A protein surface that mixes hydrocarbon with charge sets a binder two tasks. It must cover the nonpolar side chains closely enough to exclude water, and it must leave the charged groups beside them with either solvent or a partner. The site considered here poses this problem on a cytochrome C from Gammaproteobacteria, and the binder is a minibinder of 79 residues. Every structure and effect described is computed, not measured.

Target sequence: MILCKYSTRTVLLLALTALPTWLMAEENNVQETSKESNGTSEELVLRSIMRELDENMREVVGAISREGWGQVAEIAPLIADHPEPPFTEKTRILRFLGADSARFVGHDRQVNEVAMEMGEKARQEDGEAVIEAFSRMQKHCLACHQEFKEGFRAHFYAE

Starting binder sequence: QDVSLEEIAELLRYLRNNAEGLSKEEAINLIVAHLYVGSRDPEIRAAVRELLSRPYASAREFAEAAIRLFRRRFPGLRV

Computed backbone of the complex, before any changes:
């Protein structure tokens, strides 16, 4: 495979000048995690589910950049079939949301459906359709966060 | 994975056990979110549509009707 007009040497040299700001951010995240463990209310299982979804979404971006359609197809079911919170936590959340519960659940169902579609398009090696499905997933994530995240944090985490 | 019979039973038990502390609207919202929006199973969704085809005076009345309906439609249900 002759990929490319991209110069690997040029990319490597630029990468050396981009020393790891990411590594410094990781140290800060460790401190923040410790602080949260010591000083905040009990963590919902939903929070860990959202962190795992974030990791999987990031891995999809990387796979798309590498044209790794097989990898996208392997990740998609992890997103589509992500764990659910336990019944008691789910019920607490839905009681808090009241009349908005259906929209909250609806965003999750849409992410699941679009993730399955993304996996199907990845198996077809249809990169443009994969990107389109990924964008629709992000729109549902954004819509849910814009509607619910601040009130959710205030109620469950006193933030 | 879709809603299981055990999850349906847990929800129905919750509604029954908490009926005095729930408004009718809260009970309906829980059923709709868990079983209508939260399920792809056409039999579960049809059961919810039947349940909501008439009005209820209270969360207690709603919970009792829901239990009778779901027991009838899903014989393996334990509530």
């Amino acid at each position: 495979m002759i990929l490319c007009k991209y110069s690997t040497r040029t990319v490597l040299l630029l990468a050396l000048t981009a020393l790891p700001t990411w590594l410094m951010a990781e140290e800060n995240n460790v401190q923040e995690t410790s602080k949260e463990s010591n000083g905040t209310s009990e963590e919902l299982v939903l929070r860990s589910i959202m962190r795992e979804l974030d990791e999987n979404m990031r891995e999809v971006v990387g796979a798309i950049s590498r044209e790794g359609w097989g990898q996208v197809a392997e990740i998609a079911p992890l997103i589509a079939d992500h764990p659910e919170p336990p019944f008691t936590e789910k019920t607490r959340i839905l009681r808090f949301l009241g009349a908005d519960s259906a929209r909250f659940v609806g965003h999750d169902r849409q992410v699941n459906e679009v993730a399955m579609e993304m996996g199907e398009k990845a198996r077809q090696e249809d990169g443009e359709a994969v990107i389109e499905a990924f964008s629709r997933m992000q729109k549902h994530c954004l819509a849910c966060h814009q509607e619910f995240k601040e009130g959710f944090r205030a109620h469950f985490y006193a933030e | 994975q879709d809603v299981s019979l055990e999850e349906i039973a847990e929800l129905l038990r919750y509604l029954r056990n908490n009926a005095e502390g729930l408004s009718k609207e809260e009970a309906i919202n829980l059923i709709v979110a868990h079983l209508y929006v939260g399920s792809r199973d056409p039999e579960i969704r049809a059961a919810v549509r039947e349940l909501l085809s008439r009005p209820y005076a209270s969360a207690r009345e709603f919970a009792e009707a829901a239990i009778r309906l779901f027991r009838r439609r899903f014989p393996g249900l334990r509530v």

The site is mostly helical. It offers the nonpolar side chains of Phe87, Leu94, Ala102 and Val105 among the charges of Lys90, Arg95, Arg109 and Glu113. The binder's first helix lies against target Phe87, Thr91 and Arg95, while its second runs across Leu94 toward Val105. Each trial makes one substitution in the working design, meaning the best design so far, and is judged against it.

Following L30E, predicted binding to the target is greatly reduced. Leu30, in the binder's second helix, packs against target Leu94 and Arg95, whereas the glutamate variant has no reliably modelled position on the target. A nearby arginine might seem to invite an acid, but a carboxylate is costly to strip of water and is probably a poor neighbour for Leu94.

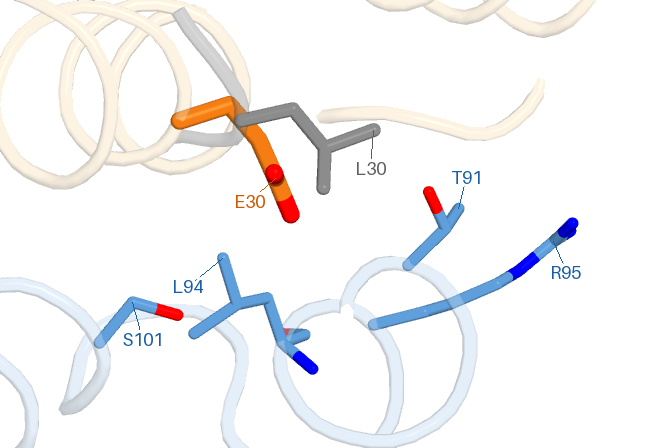
L30E beside target Thr91, Leu94, Arg95 and Ser101, with the old side chain gray, the new one orange and the target's residues blue. Each close-up shows one of several predicted models, with close polar atoms joined by dashes; the description keeps to bonds found in a majority of the models.

The A33I variant shows much poorer predicted binding. Ala33, about a turn further along the same helix, touches target Leu94 and Ser101, and isoleucine touches both too. The changes lie on either side: binder Asn29 trades its contact with target Gly98 for a hydrogen bond to Ser101, and binder Val37 loses target Ala102. The branched side chain may be too bulky to let the helix lie close.

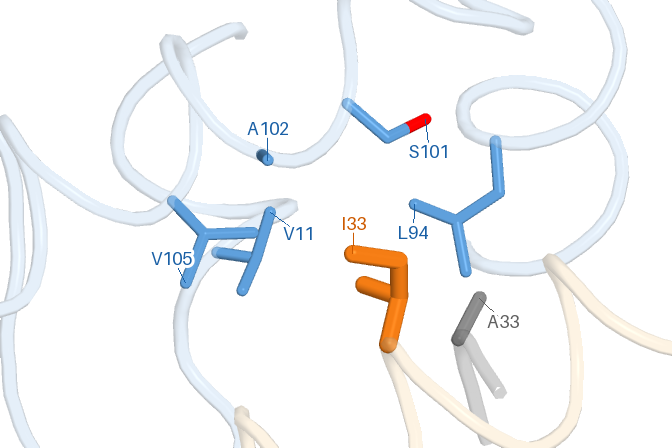
A33I with target Leu94, Ser101, Ala102 and Val105.

Put simply, Y14L is expected to make this binder stick to the target about as well as before. Tyr14, in the first helix, packs against target Phe87, Thr91 and Arg95 and hydrogen-bonds to the arginine, while leucine only grazes Thr91. Binder Leu22 and Glu26 also lose their hold on Arg95. A new hydrogen bond from binder His34 to Thr91 may compensate in part, but the contacts do not fully explain why so much is lost at so little cost. Tyrosine stays.

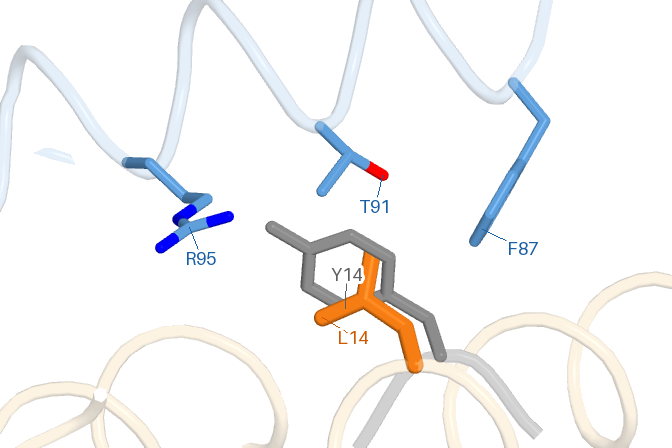
Y14L with target Phe87, Thr91 and Arg95.

R40E probably impairs binding, according to the prediction. Arg40, in the loop after the binder's second helix, forms a salt bridge with target Glu113 while lying near the like charge of Arg109. Glutamate reverses the arrangement, pairing with Arg109 and approaching Glu113. Elsewhere, binder His34 gains a hydrogen bond to target Thr91, and binder Tyr14 stops packing on Arg95. Reversing a charge between two opposite charges exchanges one conflict for another, and the loss of arginine's packing against Glu113 may tip the balance.

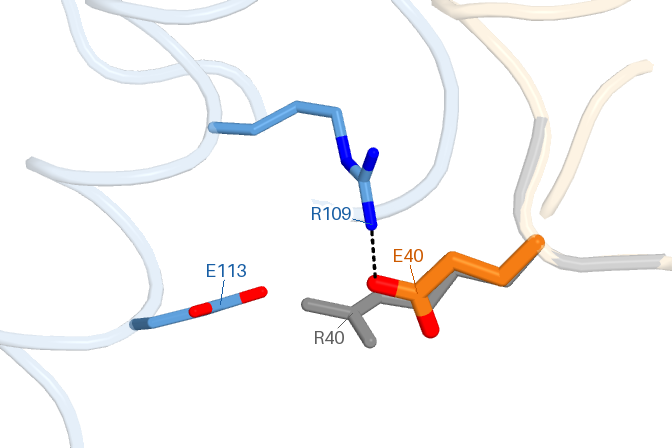
R40E with target Arg109 and Glu113, the old binder laid onto the new pose.

Consider L30I. Relative to the working design, the predicted affinity is sharply lowered. Isoleucine at binder position 30 touches target Thr91 and Arg95 but misses Leu94, and binder Tyr14 loses both its packing and its hydrogen bond with Arg95. The two side chains are isomers, so shape is the likely cause: isoleucine branches nearer the backbone and puts its bulk in a different place.

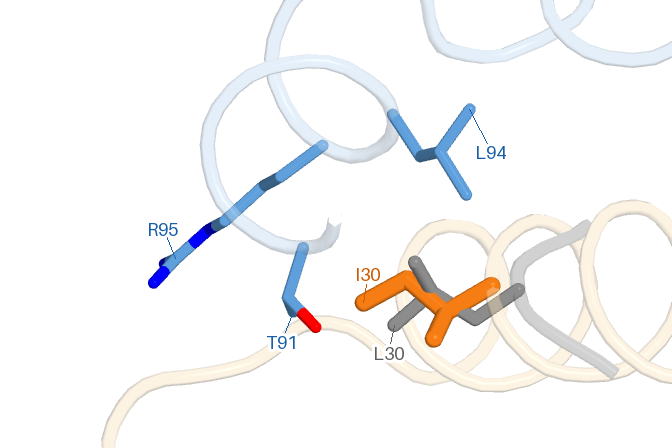
L30I with target Thr91, Leu94 and Arg95.

With E26D installed, the design is predicted to be a superior binder. Glu26, in the second helix, forms a salt bridge with target Arg95, which the shorter aspartate hardly reaches. The contacts do not account for the gain, although exposed salt bridges often contribute little, since both partners give up water and freedom of movement. E26D is carried forward into the working design.

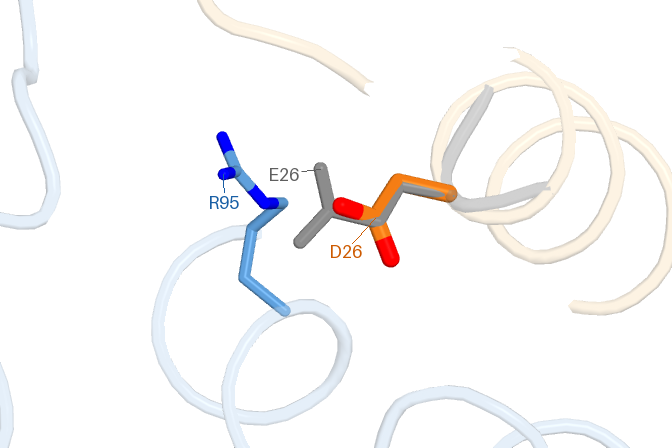
E26D with target Arg95, the old binder laid onto the new pose.

Following E10L, predicted binding is essentially unaltered. Glu10, in the binder's first helix, rests against target Phe87, and leucine does the same. The backbone of binder Gly21 also picks up a hydrogen bond to target Arg95. The nonpolar stem of glutamate may already supply what the ring needs from this position, leaving little for a greasier side chain to add. The substitution is not kept.

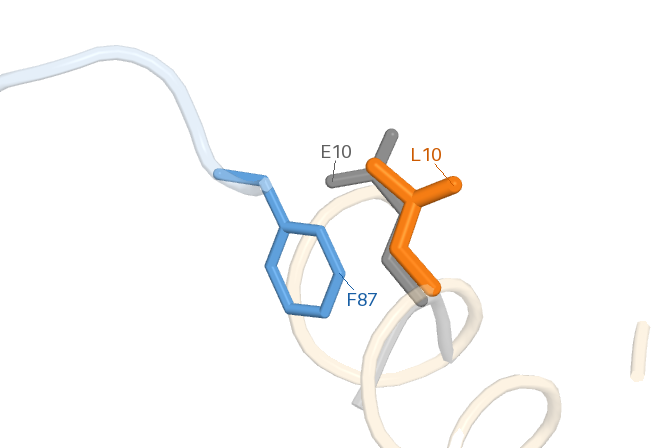
E10L with target Phe87.

The N18Q variant shows practically unchanged binding in the prediction. Asn18, in the binder's first helix, has no steady contact with the target, and the extra methylene of glutamine brings it only to the fringe of target Arg95. The backbone hydrogen bond from binder Gly21 to Arg95 appears here too, again without evident benefit. Asparagine stays.

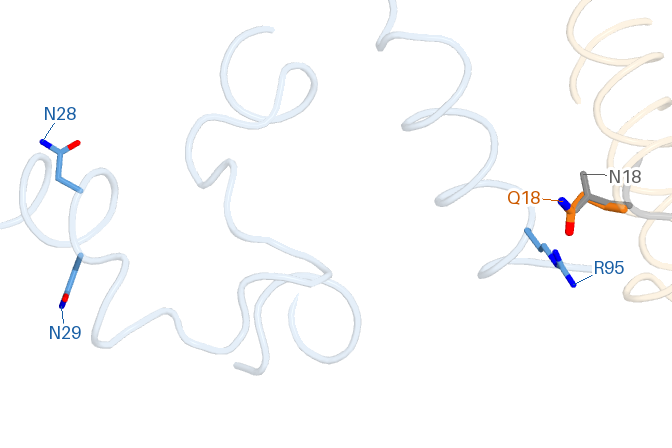
N18Q with the target's Asn28, Asn29 and Arg95.

Put simply, L30N is predicted to make this binder stick to the target far less tightly. The packing of binder Leu30 on target Leu94 and Arg95 gives way to a complex that cannot be modelled with confidence. Asparagine is uncharged and branches at the same point as leucine, which suggests that a similar outline is insufficient when the side chain ends in a polar amide.

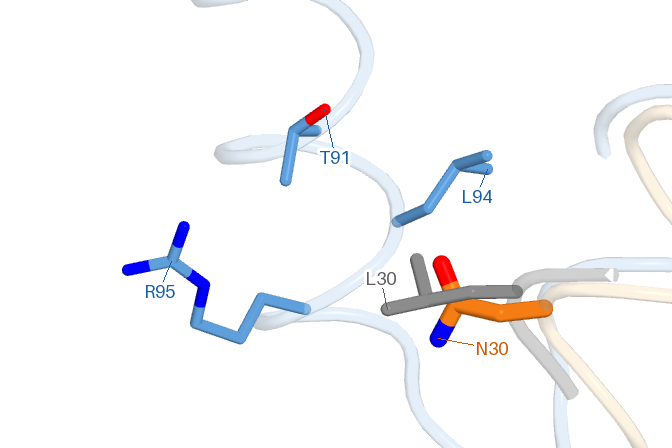
L30N with target Thr91, Leu94 and Arg95.

L30A probably impairs binding severely, going by the computed result. Again no dependable arrangement of the two proteins emerges. Alanine is nonpolar and well suited to a helix, but its methyl group is unlikely to span the distance to target Leu94 and Arg95. Taken together, the variants imply that binder position 30 needs leucine's particular combination of size, shape and nonpolar surface.

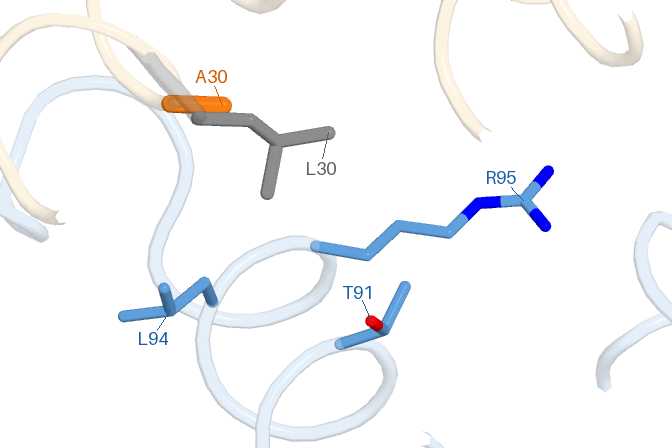
L30A with target Thr91, Leu94 and Arg95.

Consider A33Q. Relative to the working design, the computed affinity is lowered. Glutamine keeps the contacts of binder Ala33 with target Leu94 and Ser101, but the binder shifts. As with isoleucine, its Asn29 exchanges target Gly98 for a hydrogen bond to Ser101 and its Val37 leaves Ala102; this time its Tyr14 also leaves Phe87. Crowding is again plausible, with glutamine's flexibility perhaps softening the penalty.

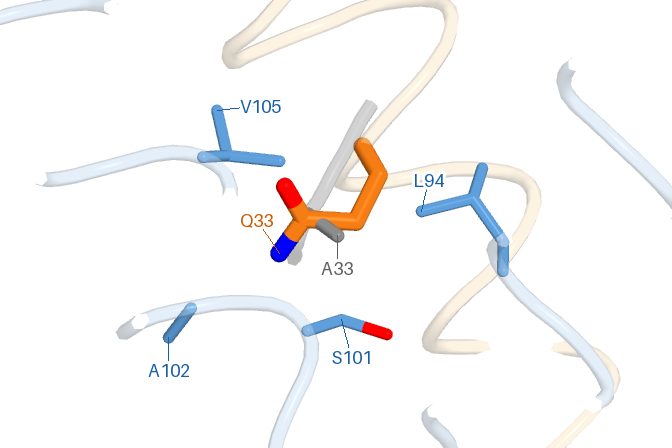
A33Q with target Leu94, Ser101, Ala102 and Val105.

With L22R installed, the design is expected to be a markedly inferior binder. Leu22, in the loop between the binder's first two helices, packs against target Arg95. Arginine keeps that contact but brings a second positive charge close to it, and binder Tyr14 loses target Phe87. Repulsion is a likely cause, since leucine can lie along the target's arginine with no such electrostatic cost.

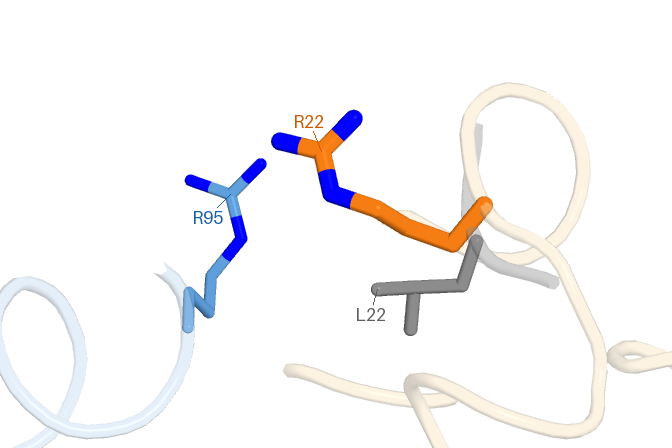
L22R with target Arg95.

Following A33P, predicted binding is reduced. Proline at binder position 33 keeps target Ser101 and adds Ala102 and Val105, but gives up Leu94, while the backbone of binder Asn29 gains a hydrogen bond to Ser101. Proline is bulkier than alanine and lacks the backbone NH that normally ties a helix together. Local distortion may therefore outweigh the added contacts.

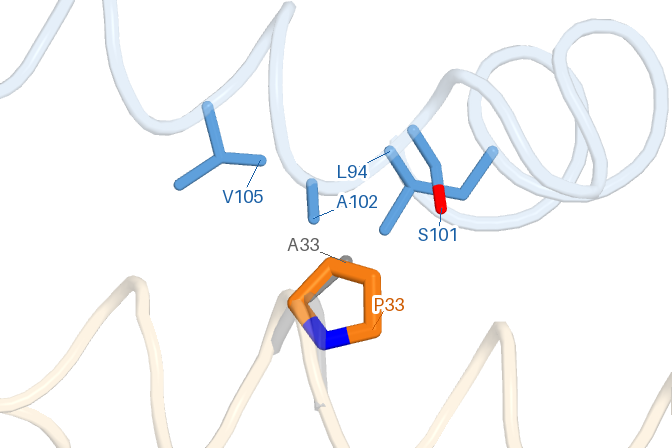
A33P with target Leu94, Ser101, Ala102 and Val105.

The V32P variant shows far poorer computed binding. Binder Val32 only brushes target Ala102, yet with proline in its place the binder has no trustworthy position on the target. So slight a contact is unlikely to explain the loss. More probably, proline disturbs the second helix, which presents the binder's Leu30, Ala33 and His34 to the target.

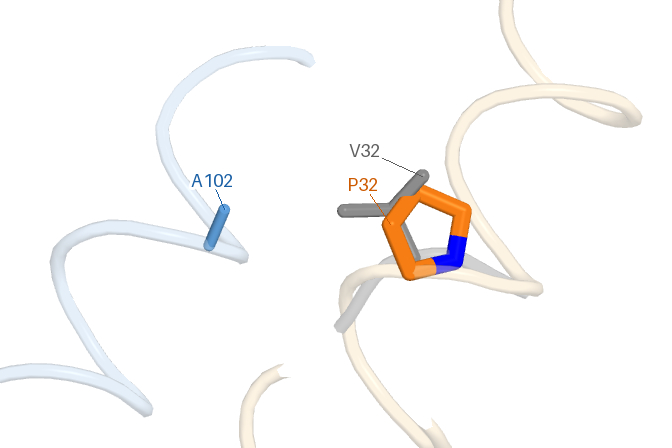
V32P with target Ala102, the variant laid onto the earlier design's pose.

Put simply, E10Q is predicted to make this binder stick to the target more tightly. Glutamine rests on target Phe87 as glutamate does, and binder Glu7 gains a salt bridge with target Lys90. Removal of the charge cannot be the whole explanation, because leucine also removes it and gains nothing. A neutral but polar amide may suit the edge of this patch, touching the ring while remaining comfortable in water. E10Q joins E26D in the working design.

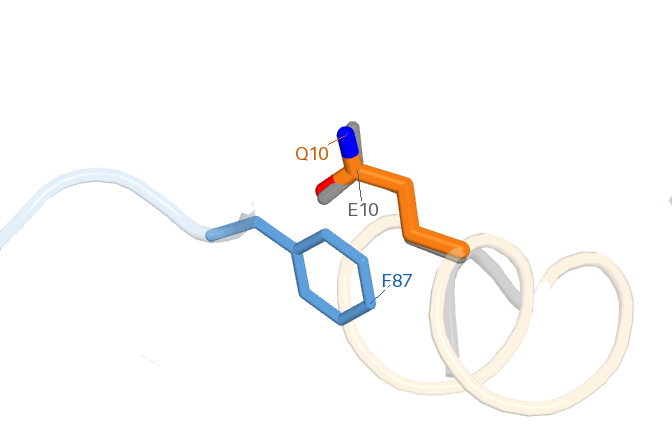
E10Q with target Phe87.

A33W probably impairs binding to a large degree, the prediction indicates. Tryptophan reaches target Ala102 and Val105 as well as Leu94 and Ser101, and binder Leu30 gains Thr91. The binder moves, however: its Gln10 leaves target Phe87, and its Glu7 loses the salt bridge to Lys90 along with an unfavorable approach to Glu84. The large ring appears to win local contacts by displacing the first helix.

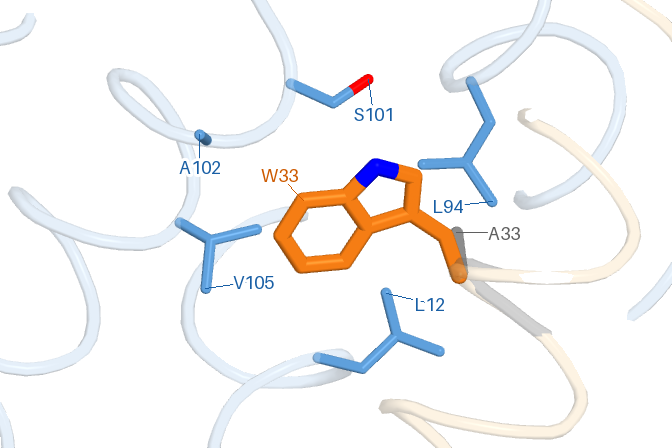
A33W with target Leu94, Ser101, Ala102 and Val105, the old binder laid onto the new pose.

Consider G21E. Relative to the working design, the predicted affinity is neither appreciably raised nor lowered. Gly21, at the end of the binder's first helix, makes only glancing contact with target Arg95, and glutamate does no more. No salt bridge forms, so the new charge presumably stays in solvent. Glycine is retained.

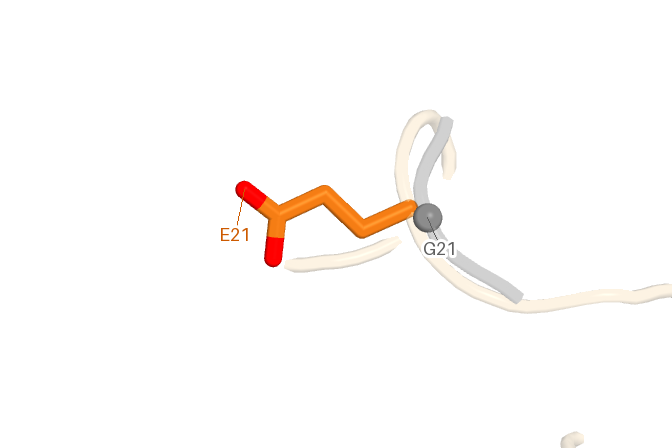
G21E, with no target residue close enough to be drawn.

With H34M installed, the design is computed to be a superior binder. His34, in the second helix, packs against target Phe87, Lys90 and Leu94. Methionine keeps these partners, although the binder shifts and its Ala33 no longer packs on Leu94. The ring, the leucine and the stem of the lysine form a largely nonpolar surface, which a flexible thioether probably fits better than a rigid, polar imidazole. H34M is carried forward.

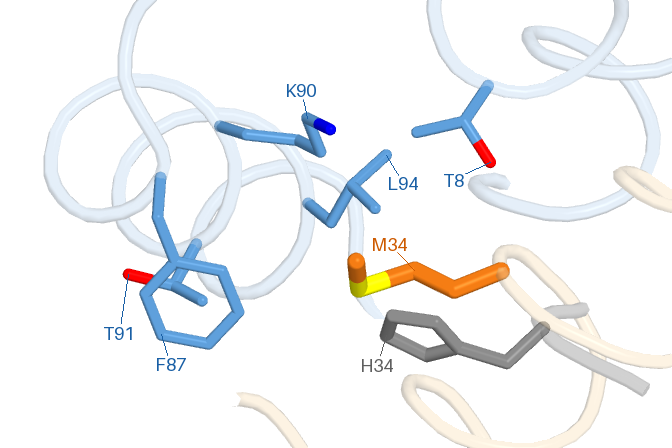
H34M with target Phe87, Lys90, Thr91 and Leu94.

Following D2H, predicted binding is much the same. Asp2, near the binder's amino terminus, packs on target Cys4 and makes a backbone-to-backbone hydrogen bond with Lys5. Histidine holds no steady contact, the binder shifts, and its Gln1 comes to rest on target Glu84. The terminal contacts appear to be exchangeable at little cost. Aspartate stays.

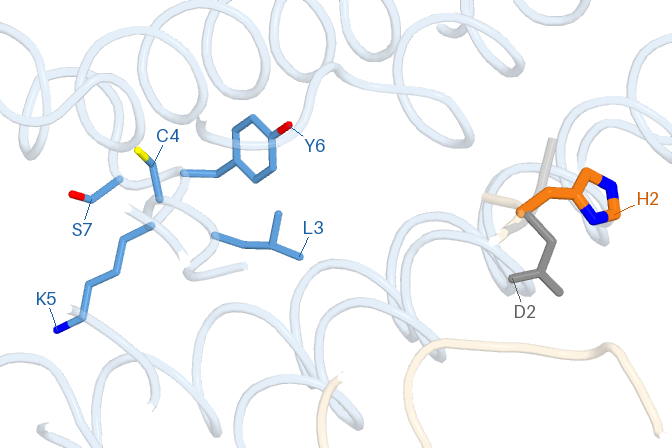
D2H with target Leu3, Cys4, Lys5, Tyr6 and Ser7.

The best design overall is E26D+E10Q+H34M. Its predicted binding is far better than that of the starting design, and its interface is modelled with confidence.

Final binder sequence: QDVSLEEIAQLLRYLRNNAEGLSKEDAINLIVAMLYVGSRDPEIRAAVRELLSRPYASAREFAEAAIRLFRRRFPGLRV

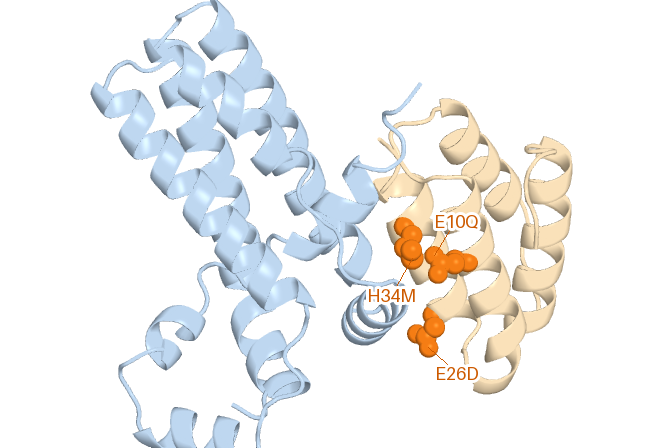
The final complex, with the target pale blue, the binder pale orange and the side chains that differ from the start shown as orange spheres.

The predictions favor a binder that covers target Phe87, Leu94 and the stem of Arg95 with closely fitted nonpolar side chains. On the binder's second helix, that means leucine at position 30, where smaller, polar, charged and differently branched replacements all fare much worse, and flexible methionine at 34. Position 33, facing target Ser101, does best as alanine, even though larger residues can touch more of the target. Proline is disfavored at both 32 and 33.

Around this centre, the predictions favor nonpolar leucine at binder position 22 against target Arg95, neutral glutamine at 10 beside Phe87, and arginine over glutamate at 40 near Glu113. The shorter acid, aspartate, is preferred at 26 despite the salt bridge it forfeits. Binder positions 2, 14, 18 and 21 tolerate the substitutions tried without gaining from them. The changes to avoid are those that put a positive charge against target Arg95, take binder Leu30 away from target Leu94, or crowd or bend the binder's second helix where it lies closest to the target.